# Side-chain replacements in an antibody against a wasp nuclear receptor

How can an antibody grip a surface that mixes charged side chains, exposed loop backbone and nonpolar patches of helix? Each calls for different chemistry, all within reach of a few antibody loops. The target is a nuclear receptor domain-containing protein from Vespinae, and the binder is an Fv with a heavy chain (HC) and a light chain (LC).

Target sequence: MGTGDRLLDILCGVCGDRSSGKHYGIYSCDGCSGFFKRSIHNHREYTCKAQGALKGRCPIDKTHRNQCRACRLAKCFKVKMNKEEEKVD

Starting design: VH: EVQLVESGGGLVQPGGSLRLSCAASGYTFSDSPINWVRQAPGKGLEWVGWINPKTGSTTYAADFKRRFTFSLDTSKSTAYLQMNSLRAEDTAVYYCAKSGWFRIKFYMMLGVWGQGTLVTVSS VL: DIQLTQSPSSLSASVGDRVTITCSASQDIYYYLNWYQQKPGKAPKVLIYFADVLESGVPSRFSGSGSGTDFTLTISSLQPEDFATYYCQQGGSTPLTFGQGTKVEIK

Co-folded model of the target and the binder:
Amino acid sequence: MGTGDRLLDILCGVCGDRSSGKHYGIYSCDGCSGFFKRSIHNHREYTCKAQGALKGRCPIDKTHRNQCRACRLAKCFKVKMNKEEEKVD
Amino acid sequence: EVQLVESGGGLVQPGGSLRLSCAASGYTFSDSPINWVRQAPGKGLEWVGWINPKTGSTTYAADFKRRFTFSLDTSKSTAYLQMNSLRAEDTAVYYCAKSGWFRIKFYMMLGVWGQGTLVTVSS
Amino acid sequence: DIQLTQSPSSLSASVGDRVTITCSASQDIYYYLNWYQQKPGKAPKVLIYFADVLESGVPSRFSGSGSGTDFTLTISSLQPEDFATYYCQQGGSTPLTFGQGTKVEIK
């Protein structure tokens, strides 16, 4: 299809916001790349406060990504963000 | 280099006691829980439990709660497993293990293991 | 407690074969599943975490897939150093539990 679909923007692999480029080996937004950087360099440890079936499964999208840092970090690793690829591509 | 080294294994009679040590180095000891995992000869892996050096909190698998106790000496970066009322079925290699460098409390991946220490419970 | 059942319990294969090992969970564990390799006399070594993320330094012939209750470890072309026992482990809730293991032997 032609140019009628604005979903051609490259999206953050973590939260689906607009990507600012490759960071740590995947396309990601500045928010998620900065979060990952702080988490791994400061050795942060996070707890998920969700209850029941949502524990460990908090939504990570543009509007919810700040609601659970533990699930956000898990998602960063799940989509293969890699500290060894810190340099900009 | 991140290392975990177990010691204290040996031969003990049924009903006896033994204390295992897990000496940690190459990282900040309080950053990661120390897990204990055992493996009976020719058998699979069995999680014994963990201790969180930051809080002192412990969780034991049900079969071990009454006879096994975890403790720490943070000045020596060492975790201990005190085993009491030992039985023949406790014969196993005992490993200590910890997560890799990432820390997500609801998810445990055992990225660093010691080489294990053998406990033999036999008359 | 979450039980993990591996299939098969053992297999014989030749160098170059494609090997597939399955792990089934007694309840939904999302993608919180790890795979380990263990050689005789050695501690286990993590290969894969979050069901399909390859640990640093692990050869690309290893891959994982699945979520929920059904998971697979695949070795695309078996090498001599891959003859070992493989374990799945769920890391999402205590007690942490392991599958019973799959021994991969030379044919």
């Amino acid at each position: 299809m032609g140019t009628g679909d604005r979903l051609l923007d490259i999206l953050c692999g973590v939260c689906g916001d607009r990507s600012s480029g490759k960071h740590y080996g995947i396309y990601s937004c500045d928010g998620c790349s900065g979060f990952f950087k702080r988490s791994i360099h400061n050795h942060r440890e996070y707890t998920c406060k969700a209850q029941g079936a949502l524990k460990g499964r908090c939504p990570i999208d543009k509007t919810h990504r700040n609601q659970c840092r533990a699930c956000r970090l898990a998602k960063c690793f799940k989509v293969k963000m890699n500290k060894e690829e810190e340099k900009v591509d | 280099e991140v290392q975990l080294v177990e010691s204290g294994g040996g031969l003990v009679q049924p009903g006896g006691s033994l204390r295992l040590s897990c000496a940690a180095s190459g990282y900040t000891f309080s950053d990661s829980p120390i897990n204990w995992v055992r493996q009976a000869p020719g058998k699979g892996l069995e999680w014994v439990g963990w201790i969180n050096p930051k809080t002192g909190s412990t969780t034991y698998a049900a079969d071990f709660k009454r006879r096994f106790t975890f403790s720490l000496d943070t000045s020596k970066s060492t975790a201990y497993l005190q085993m009491n009322s030992l039985r023949a079925e406790d014969t196993a290699v005992y490993y200590c293990a910890k997560s890799g460098w990432f820390r997500i409390k609801f998810y445990m991946m055992l990225g660093v293991w010691g080489q294990g220490t053998l406990v033999t419970v036999s008359s | 407690d979450i039980q993990l059942t591996q299939s098969p319990s053992s297999l014989s294969a030749s160098v170059g074969d494609r090997v597939t090992i399955t792990c089934s969970a007694s309840q939904d564990i999302y993608y919180y599943l790890n795979w380990y390799q263990q050689k005789p006399g050695k501690a286990p070594k993590v290969l894969i975490y979050f069901a399909d993320v390859l640990e640093s330094g692990v050869p690309s012939r290893f891959s994982g897939s699945g979520s929920g209750t059904d998971f697979t470890l695949t070795i695309s072309s078996l090498q001599p150093e891959d003859f070992a026992t493989y374990y799945c482990q769920q890391g999402g809730s205590t007690p942490l539990t392991f599958g019973q293991g799959t021994k991969v032997e030379i044919k």

All structures and effects on binding described here are computed, not measured. Numbering is sequential along each chain, and residues without an HC or LC label belong to the target.

## Trial 1: HC Trp101Phe and Phe106Arg

Q: In CDR-H3, HC Trp101 rests against Ile40, Phe77 and Lys83, and HC Phe106 against Cys48, Gly56, Ala70, Cys71 and Ala74. Is binding weaker or stronger with HC Trp101Phe and Phe106Arg?

A: Far weaker, by prediction, with no reliable placement of the binder. A charge may suit the largely nonpolar patch around HC Phe106 poorly, but neither replacement is tested alone.

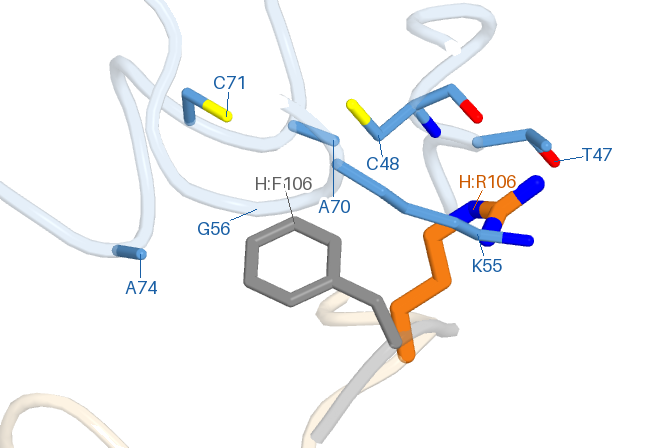
HC Phe106Arg is overlaid on the earlier pose near Cys48, Gly56 and Ala70, with the old side chain gray, the new one orange and target residues blue. Each close-up shows one of several predicted models, with close polar atoms joined by dashes; the text counts only contacts that most of the models share.

## Trial 2: LC Asp28Tyr

Q: LC Asp28, in CDR-L1, forms a salt bridge and a backbone hydrogen bond with Arg57. What happens to binding with LC Asp28Tyr?

A: Predicted binding deteriorates sharply, and no dependable pose emerges. The bulky ring may fit badly here; the lost charge need not be the cause.

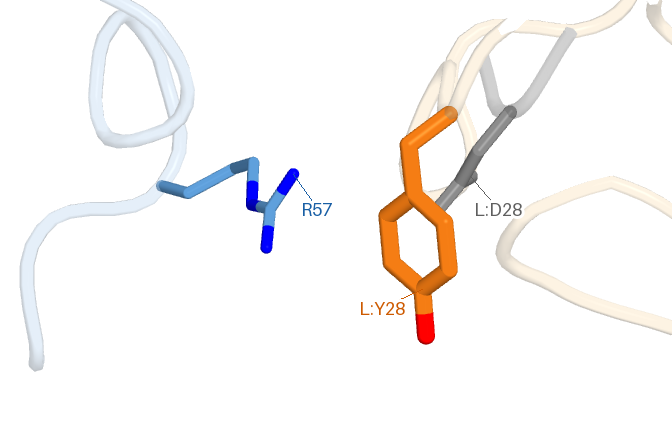
LC Asp28Tyr is shown with Arg57.

## Trial 3: HC Lys105Ser and Met108Gln

Q: HC Lys105 lies against Glu45 and Thr47, while HC Met108 makes no lasting target contact. Do HC Lys105Ser and Met108Gln lose or gain affinity?

A: The design gains predicted affinity, and both replacements are kept. HC Ser105 hydrogen-bonds to Thr47 and the Tyr46 backbone, and HC Arg103 also pairs with that backbone. A small side chain plausibly lets the loops draw together, though HC Gln108, still out of contact, could help indirectly.

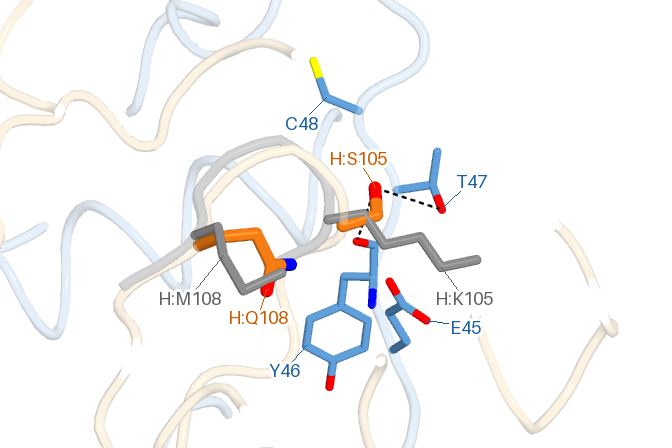
HC Lys105Ser and Met108Gln are shown with Glu45, Tyr46 and Thr47.

## Trial 4: HC Arg103Gly

Q: Besides pairing with Tyr46, HC Arg103 touches His43 and Arg44 and hydrogen-bonds to the His43 backbone. Could HC Arg103Gly boost affinity?

A: Yes, predicted binding improves, and glycine is carried forward. The Tyr46 backbone bond survives, while HC Trp101 now meets Ile40, His43 and Arg44. Removing a long, positive side chain beside Arg44 may relieve crowding or repulsion.

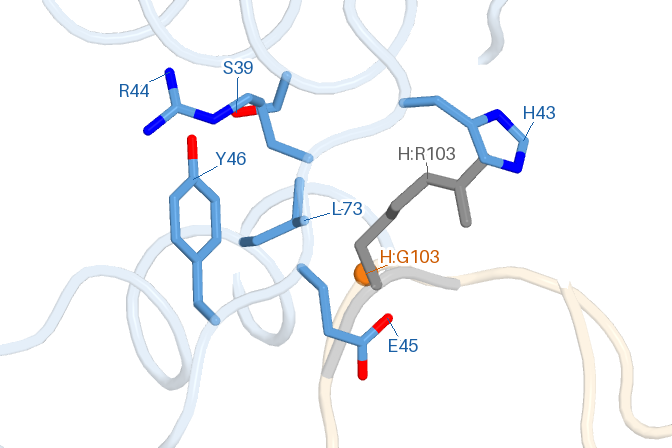
HC Arg103Gly is shown with His43, Arg44 and Tyr46.

## Trial 5: HC Trp101Met and LC Tyr32Thr

Q: HC Trp101 covers Ile40, His43 and Arg44; LC Tyr32 lies on Gly56 and hydrogen-bonds to its backbone. In which direction do HC Trp101Met and LC Tyr32Thr push binding?

A: Steeply downward in the prediction. HC Met101 contacts Phe77 instead, LC Thr32 has no stable contact, and LC Asp28 loses its backbone bond to Arg57. Threonine is probably too short to reach Gly56, although the two effects cannot be separated.

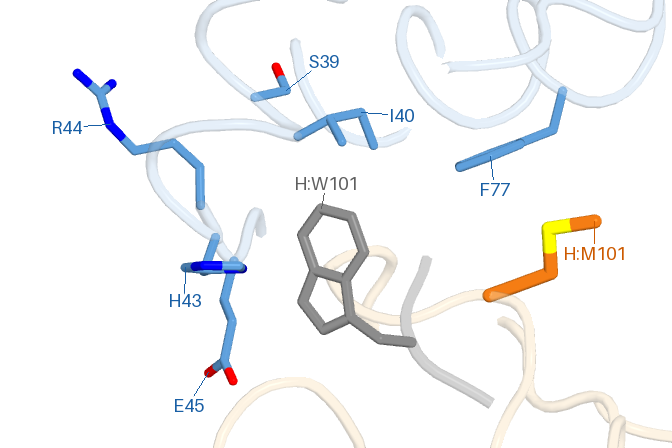
HC Trp101Met is shown with Ile40, His43, Arg44 and Phe77.

## Trial 6: LC Tyr32Pro

Q: LC Tyr32 still holds Gly56. True or false: with LC Tyr32Pro alone, the binder falls behind the best design so far.

A: True, it is predicted to bind far less well. The Gly56 contacts and the backbone bond from LC Asp28 to Arg57 vanish again. That shared loss suggests the tyrosine anchors CDR-L1, though proline may also distort the loop.

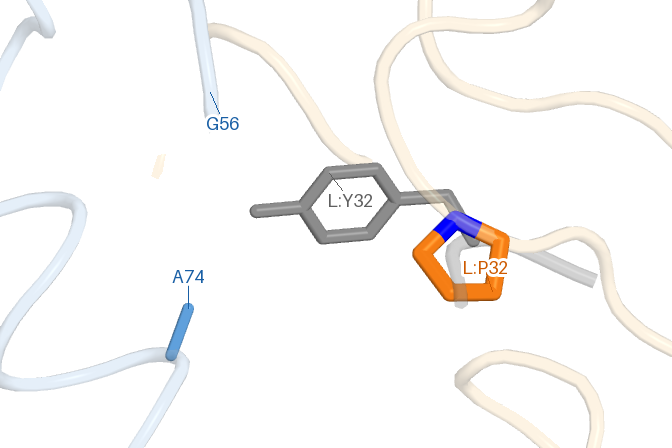
LC Tyr32Pro is shown with Gly56 and Ala74.

## Trial 7: HC Ser105Asn and LC Tyr31Arg

Q: HC Ser105 hydrogen-bonds with Glu45, Tyr46 and Thr47, and LC Tyr31 leans on Lys78. Is binding weaker or stronger with HC Ser105Asn and LC Tyr31Arg?

A: Weaker, as modelled. HC Asn105 touches Thr47 and trades serine's bonds for one to the Cys48 backbone. LC Arg31 still touches Lys78 but brings a like charge close. Either change could be responsible.

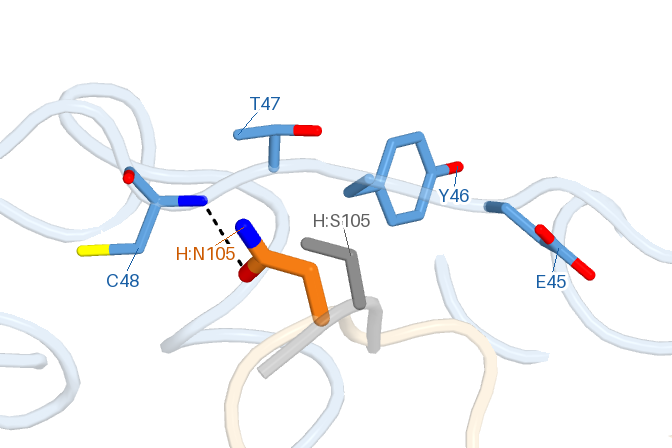
HC Ser105Asn is shown with Tyr46, Thr47 and Cys48.

## Trial 8: HC Pro33Lys and Trp101Ile

Q: HC Pro33, in CDR-H1, has no regular target contact, and HC Trp101 sits against Ile40, His43 and Arg44. What happens to binding with HC Pro33Lys and Trp101Ile?

A: Predicted binding improves, and both are kept. HC Ile101 settles on Phe77, HC Phe102 shifts from Phe77 to His43, Arg44 and Glu45, and HC Lys33 grazes Glu45. The rearranged packing or the charge attraction may help; neither is isolated.

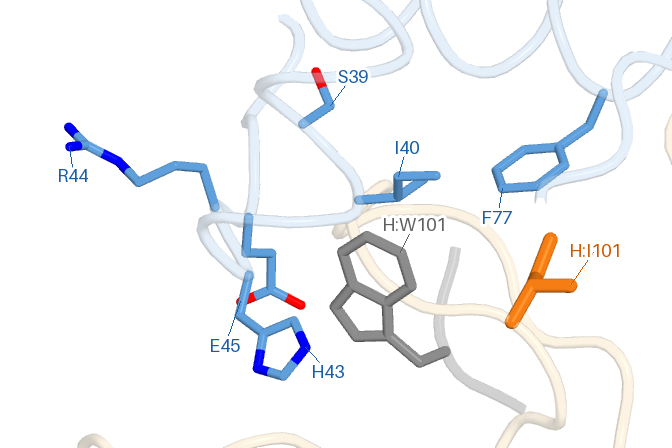
HC Trp101Ile is shown with Ile40, His43, Arg44 and Phe77.

## Trial 9: LC Ile29Thr

Q: LC Ile29 only brushes Arg57. Does LC Ile29Thr lose or gain affinity?

A: Neither, by prediction, so isoleucine stays. Threonine makes the same faint contact, suggesting that this side chain contributes little directly.

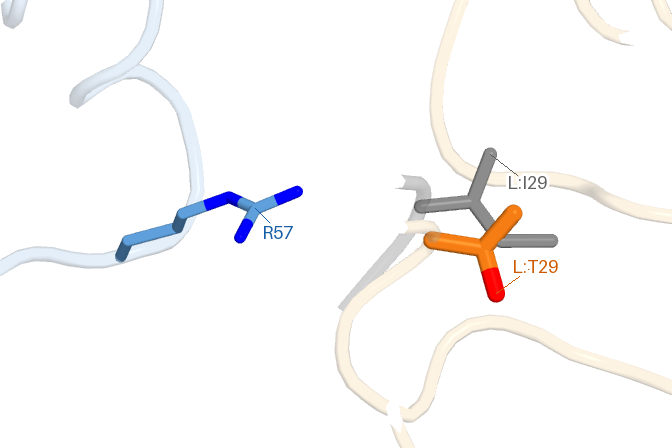
LC Ile29Thr is shown with Arg57.

## Trial 10: HC Phe102Tyr and LC Asp28Leu

Q: HC Phe102 spans His43, Arg44 and Glu45, and LC Asp28 pairs with Arg57. Could HC Phe102Tyr and LC Asp28Leu boost affinity?

A: No, predicted binding stays about level, and neither is adopted. HC Tyr102 retains the packing and adds a hydrogen bond to the His43 backbone, while LC Leu28 scarcely reaches Arg57. A gain may offset a loss, or both may matter little. Either way, the salt bridge is dispensable in this combination.

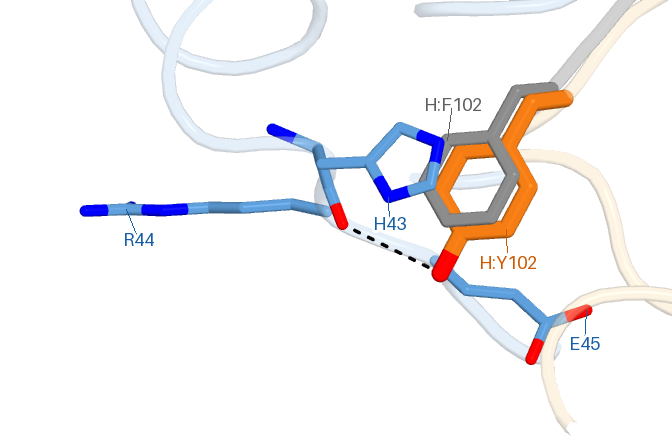
HC Phe102Tyr is shown with His43, Arg44 and Glu45.

## Trial 11: HC Ile104Trp and LC Val53Gln

Q: HC Ile104 nestles against helical Leu73, Ala74 and Phe77, and LC Val53, in CDR-L2, touches Lys78 and Lys80. In which direction do HC Ile104Trp and LC Val53Gln push binding?

A: Far downward in the prediction, leaving no trustworthy pose. Tryptophan may be too large for the space against the helix, though glutamine could share the blame.

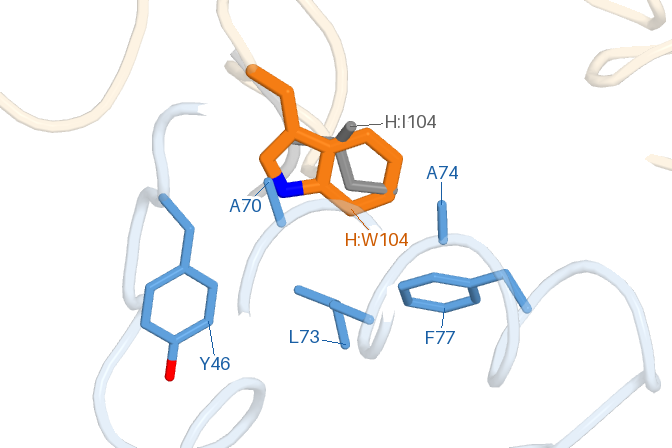
HC Ile104Trp is shown with Leu73, Ala74 and Phe77.

## Trial 12: LC Tyr31Lys

Q: LC Tyr31 lays its ring against Lys78. True or false: with LC Tyr31Lys, the binder no longer matches the best design so far.

A: True, predicted binding is much weaker. LC Lys31 loses the packing and puts a positive charge near Lys78, while HC Phe102 leaves His43, Arg44 and Glu45 for Ile40. Repulsion is a likely cause, consistent with the arginine in trial 7.

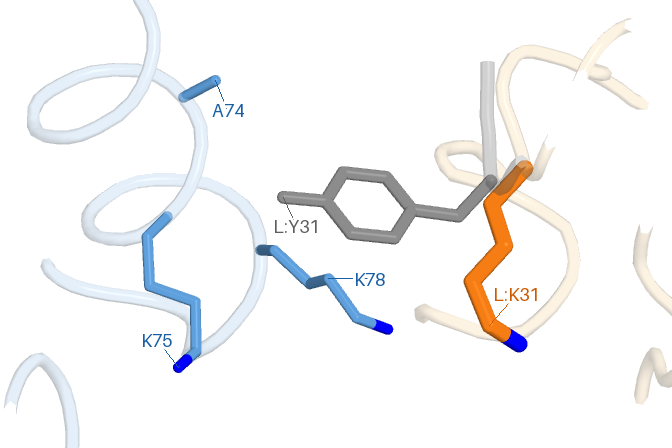
LC Tyr31Lys is shown with Lys75 and Lys78.

## Trial 13: LC Asp52Phe

Q: LC Asp52 forms a salt bridge with Lys78. Is binding weaker or stronger with LC Asp52Phe?

A: Weaker, as computed. The ring lies against Lys78, but the salt bridge goes, as does a backbone hydrogen bond between LC Phe50 and Lys78. Packing apparently cannot replace charge pairing here.

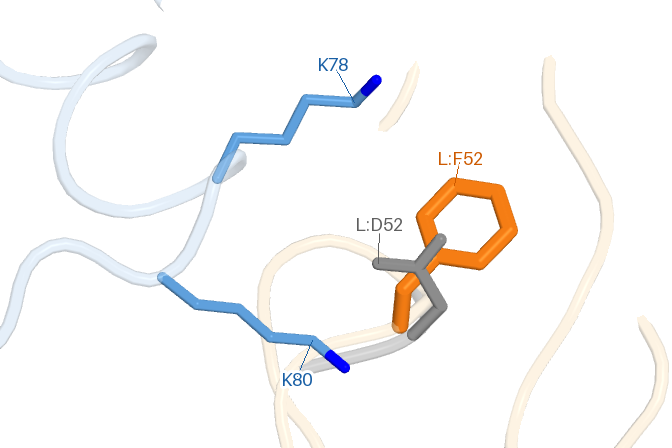
LC Asp52Phe is shown with Lys78 and Lys80.

## Trial 14: LC Tyr30Phe and Tyr31Phe

Q: LC Tyr30 rests on Arg57 and LC Tyr31 on Lys78. What happens to binding with LC Tyr30Phe and Tyr31Phe?

A: It is expected to stay about level, and the tyrosines remain. Both phenylalanines preserve the packing, suggesting that the rings matter more than the hydroxyls.

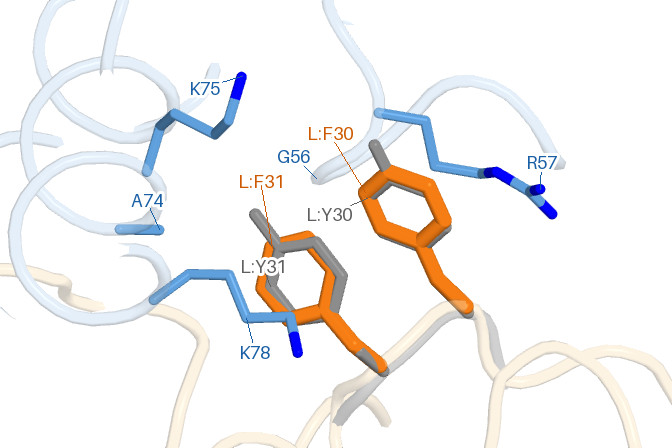
LC Tyr30Phe and Tyr31Phe are shown with Arg57 and Lys78.

## Trial 15: LC Ile29Leu

Q: LC Ile29 remains at the fringe of Arg57. Does LC Ile29Leu lose or gain affinity?

A: The prediction shows no clear gain or loss, so the design is unchanged. Leucine, like threonine, just skims Arg57, as expected of a tolerant position.

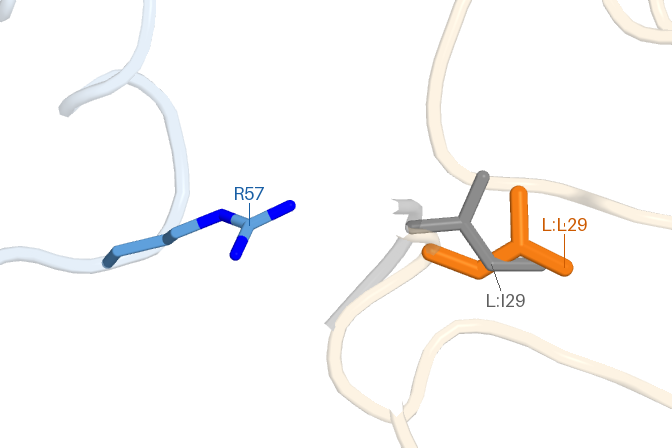
LC Ile29Leu is shown with Arg57.

## Trial 16: HC Ile104Trp and LC Asp52Gln

Q: HC Ile104 contacts Leu73, Ala74 and Phe77, and LC Asp52 pairs with Lys78. Could HC Ile104Trp and LC Asp52Gln boost affinity?

A: No, predicted binding falls heavily, with no credible pose. The tryptophan shared with trial 11 is the leading suspect, but it is never tested alone, and glutamine also removes the charge facing Lys78.

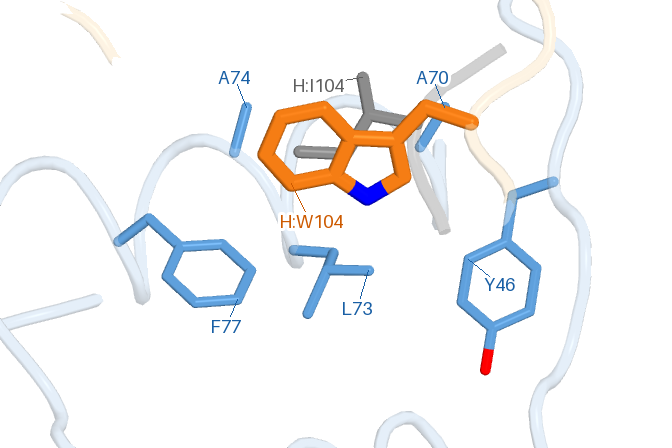
HC Ile104Trp is shown with Ala70, Leu73, Ala74 and Phe77.

## HC Pro33Lys, Trp101Ile, Arg103Gly, Lys105Ser and Met108Gln together

The best design overall comes from trial 8 and retains the original light chain. Its interface is modelled with confidence, and its predicted binding is far better than that of the starting design.

Final design: VH: EVQLVESGGGLVQPGGSLRLSCAASGYTFSDSKINWVRQAPGKGLEWVGWINPKTGSTTYAADFKRRFTFSLDTSKSTAYLQMNSLRAEDTAVYYCAKSGIFGISFYQMLGVWGQGTLVTVSS VL: DIQLTQSPSSLSASVGDRVTITCSASQDIYYYLNWYQQKPGKAPKVLIYFADVLESGVPSRFSGSGSGTDFTLTISSLQPEDFATYYCQQGGSTPLTFGQGTKVEIK

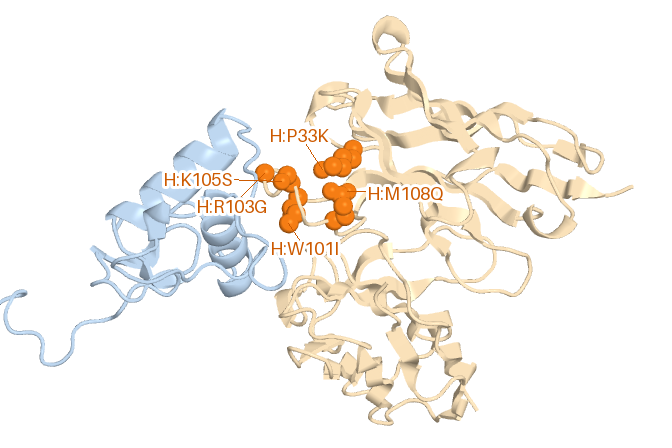
The final complex is shown with the target pale blue, the binder pale orange and side chains that differ from the start as orange spheres.

## What this target wants from a binder

Along the loop from His43 to Thr47, the predictions favor close backbone pairing, with glycine at HC 103, serine at HC 105 and an aromatic ring at HC 102. HC Lys54 supplies a salt bridge to Glu45. The nonpolar surface takes isoleucines at HC 101 and 104 against Phe77, and HC Phe106 against Cys48, Gly56 and Ala70.

On the light chain, they favor tyrosine at LC 32 for Gly56, aromatic rings at LC 30 and 31 for Arg57 and Lys78, and a negative charge at LC 52 for Lys78. LC Phe50 and Val53 complete the packing around that lysine, while LC 29 tolerates modest changes.

The predictions argue against a positive charge at LC 31, threonine or proline at LC 32, tyrosine at LC 28 and phenylalanine at LC 52. Tryptophan at HC 104 and arginine at HC 106 also look unfavorable, though that evidence comes only from paired replacements.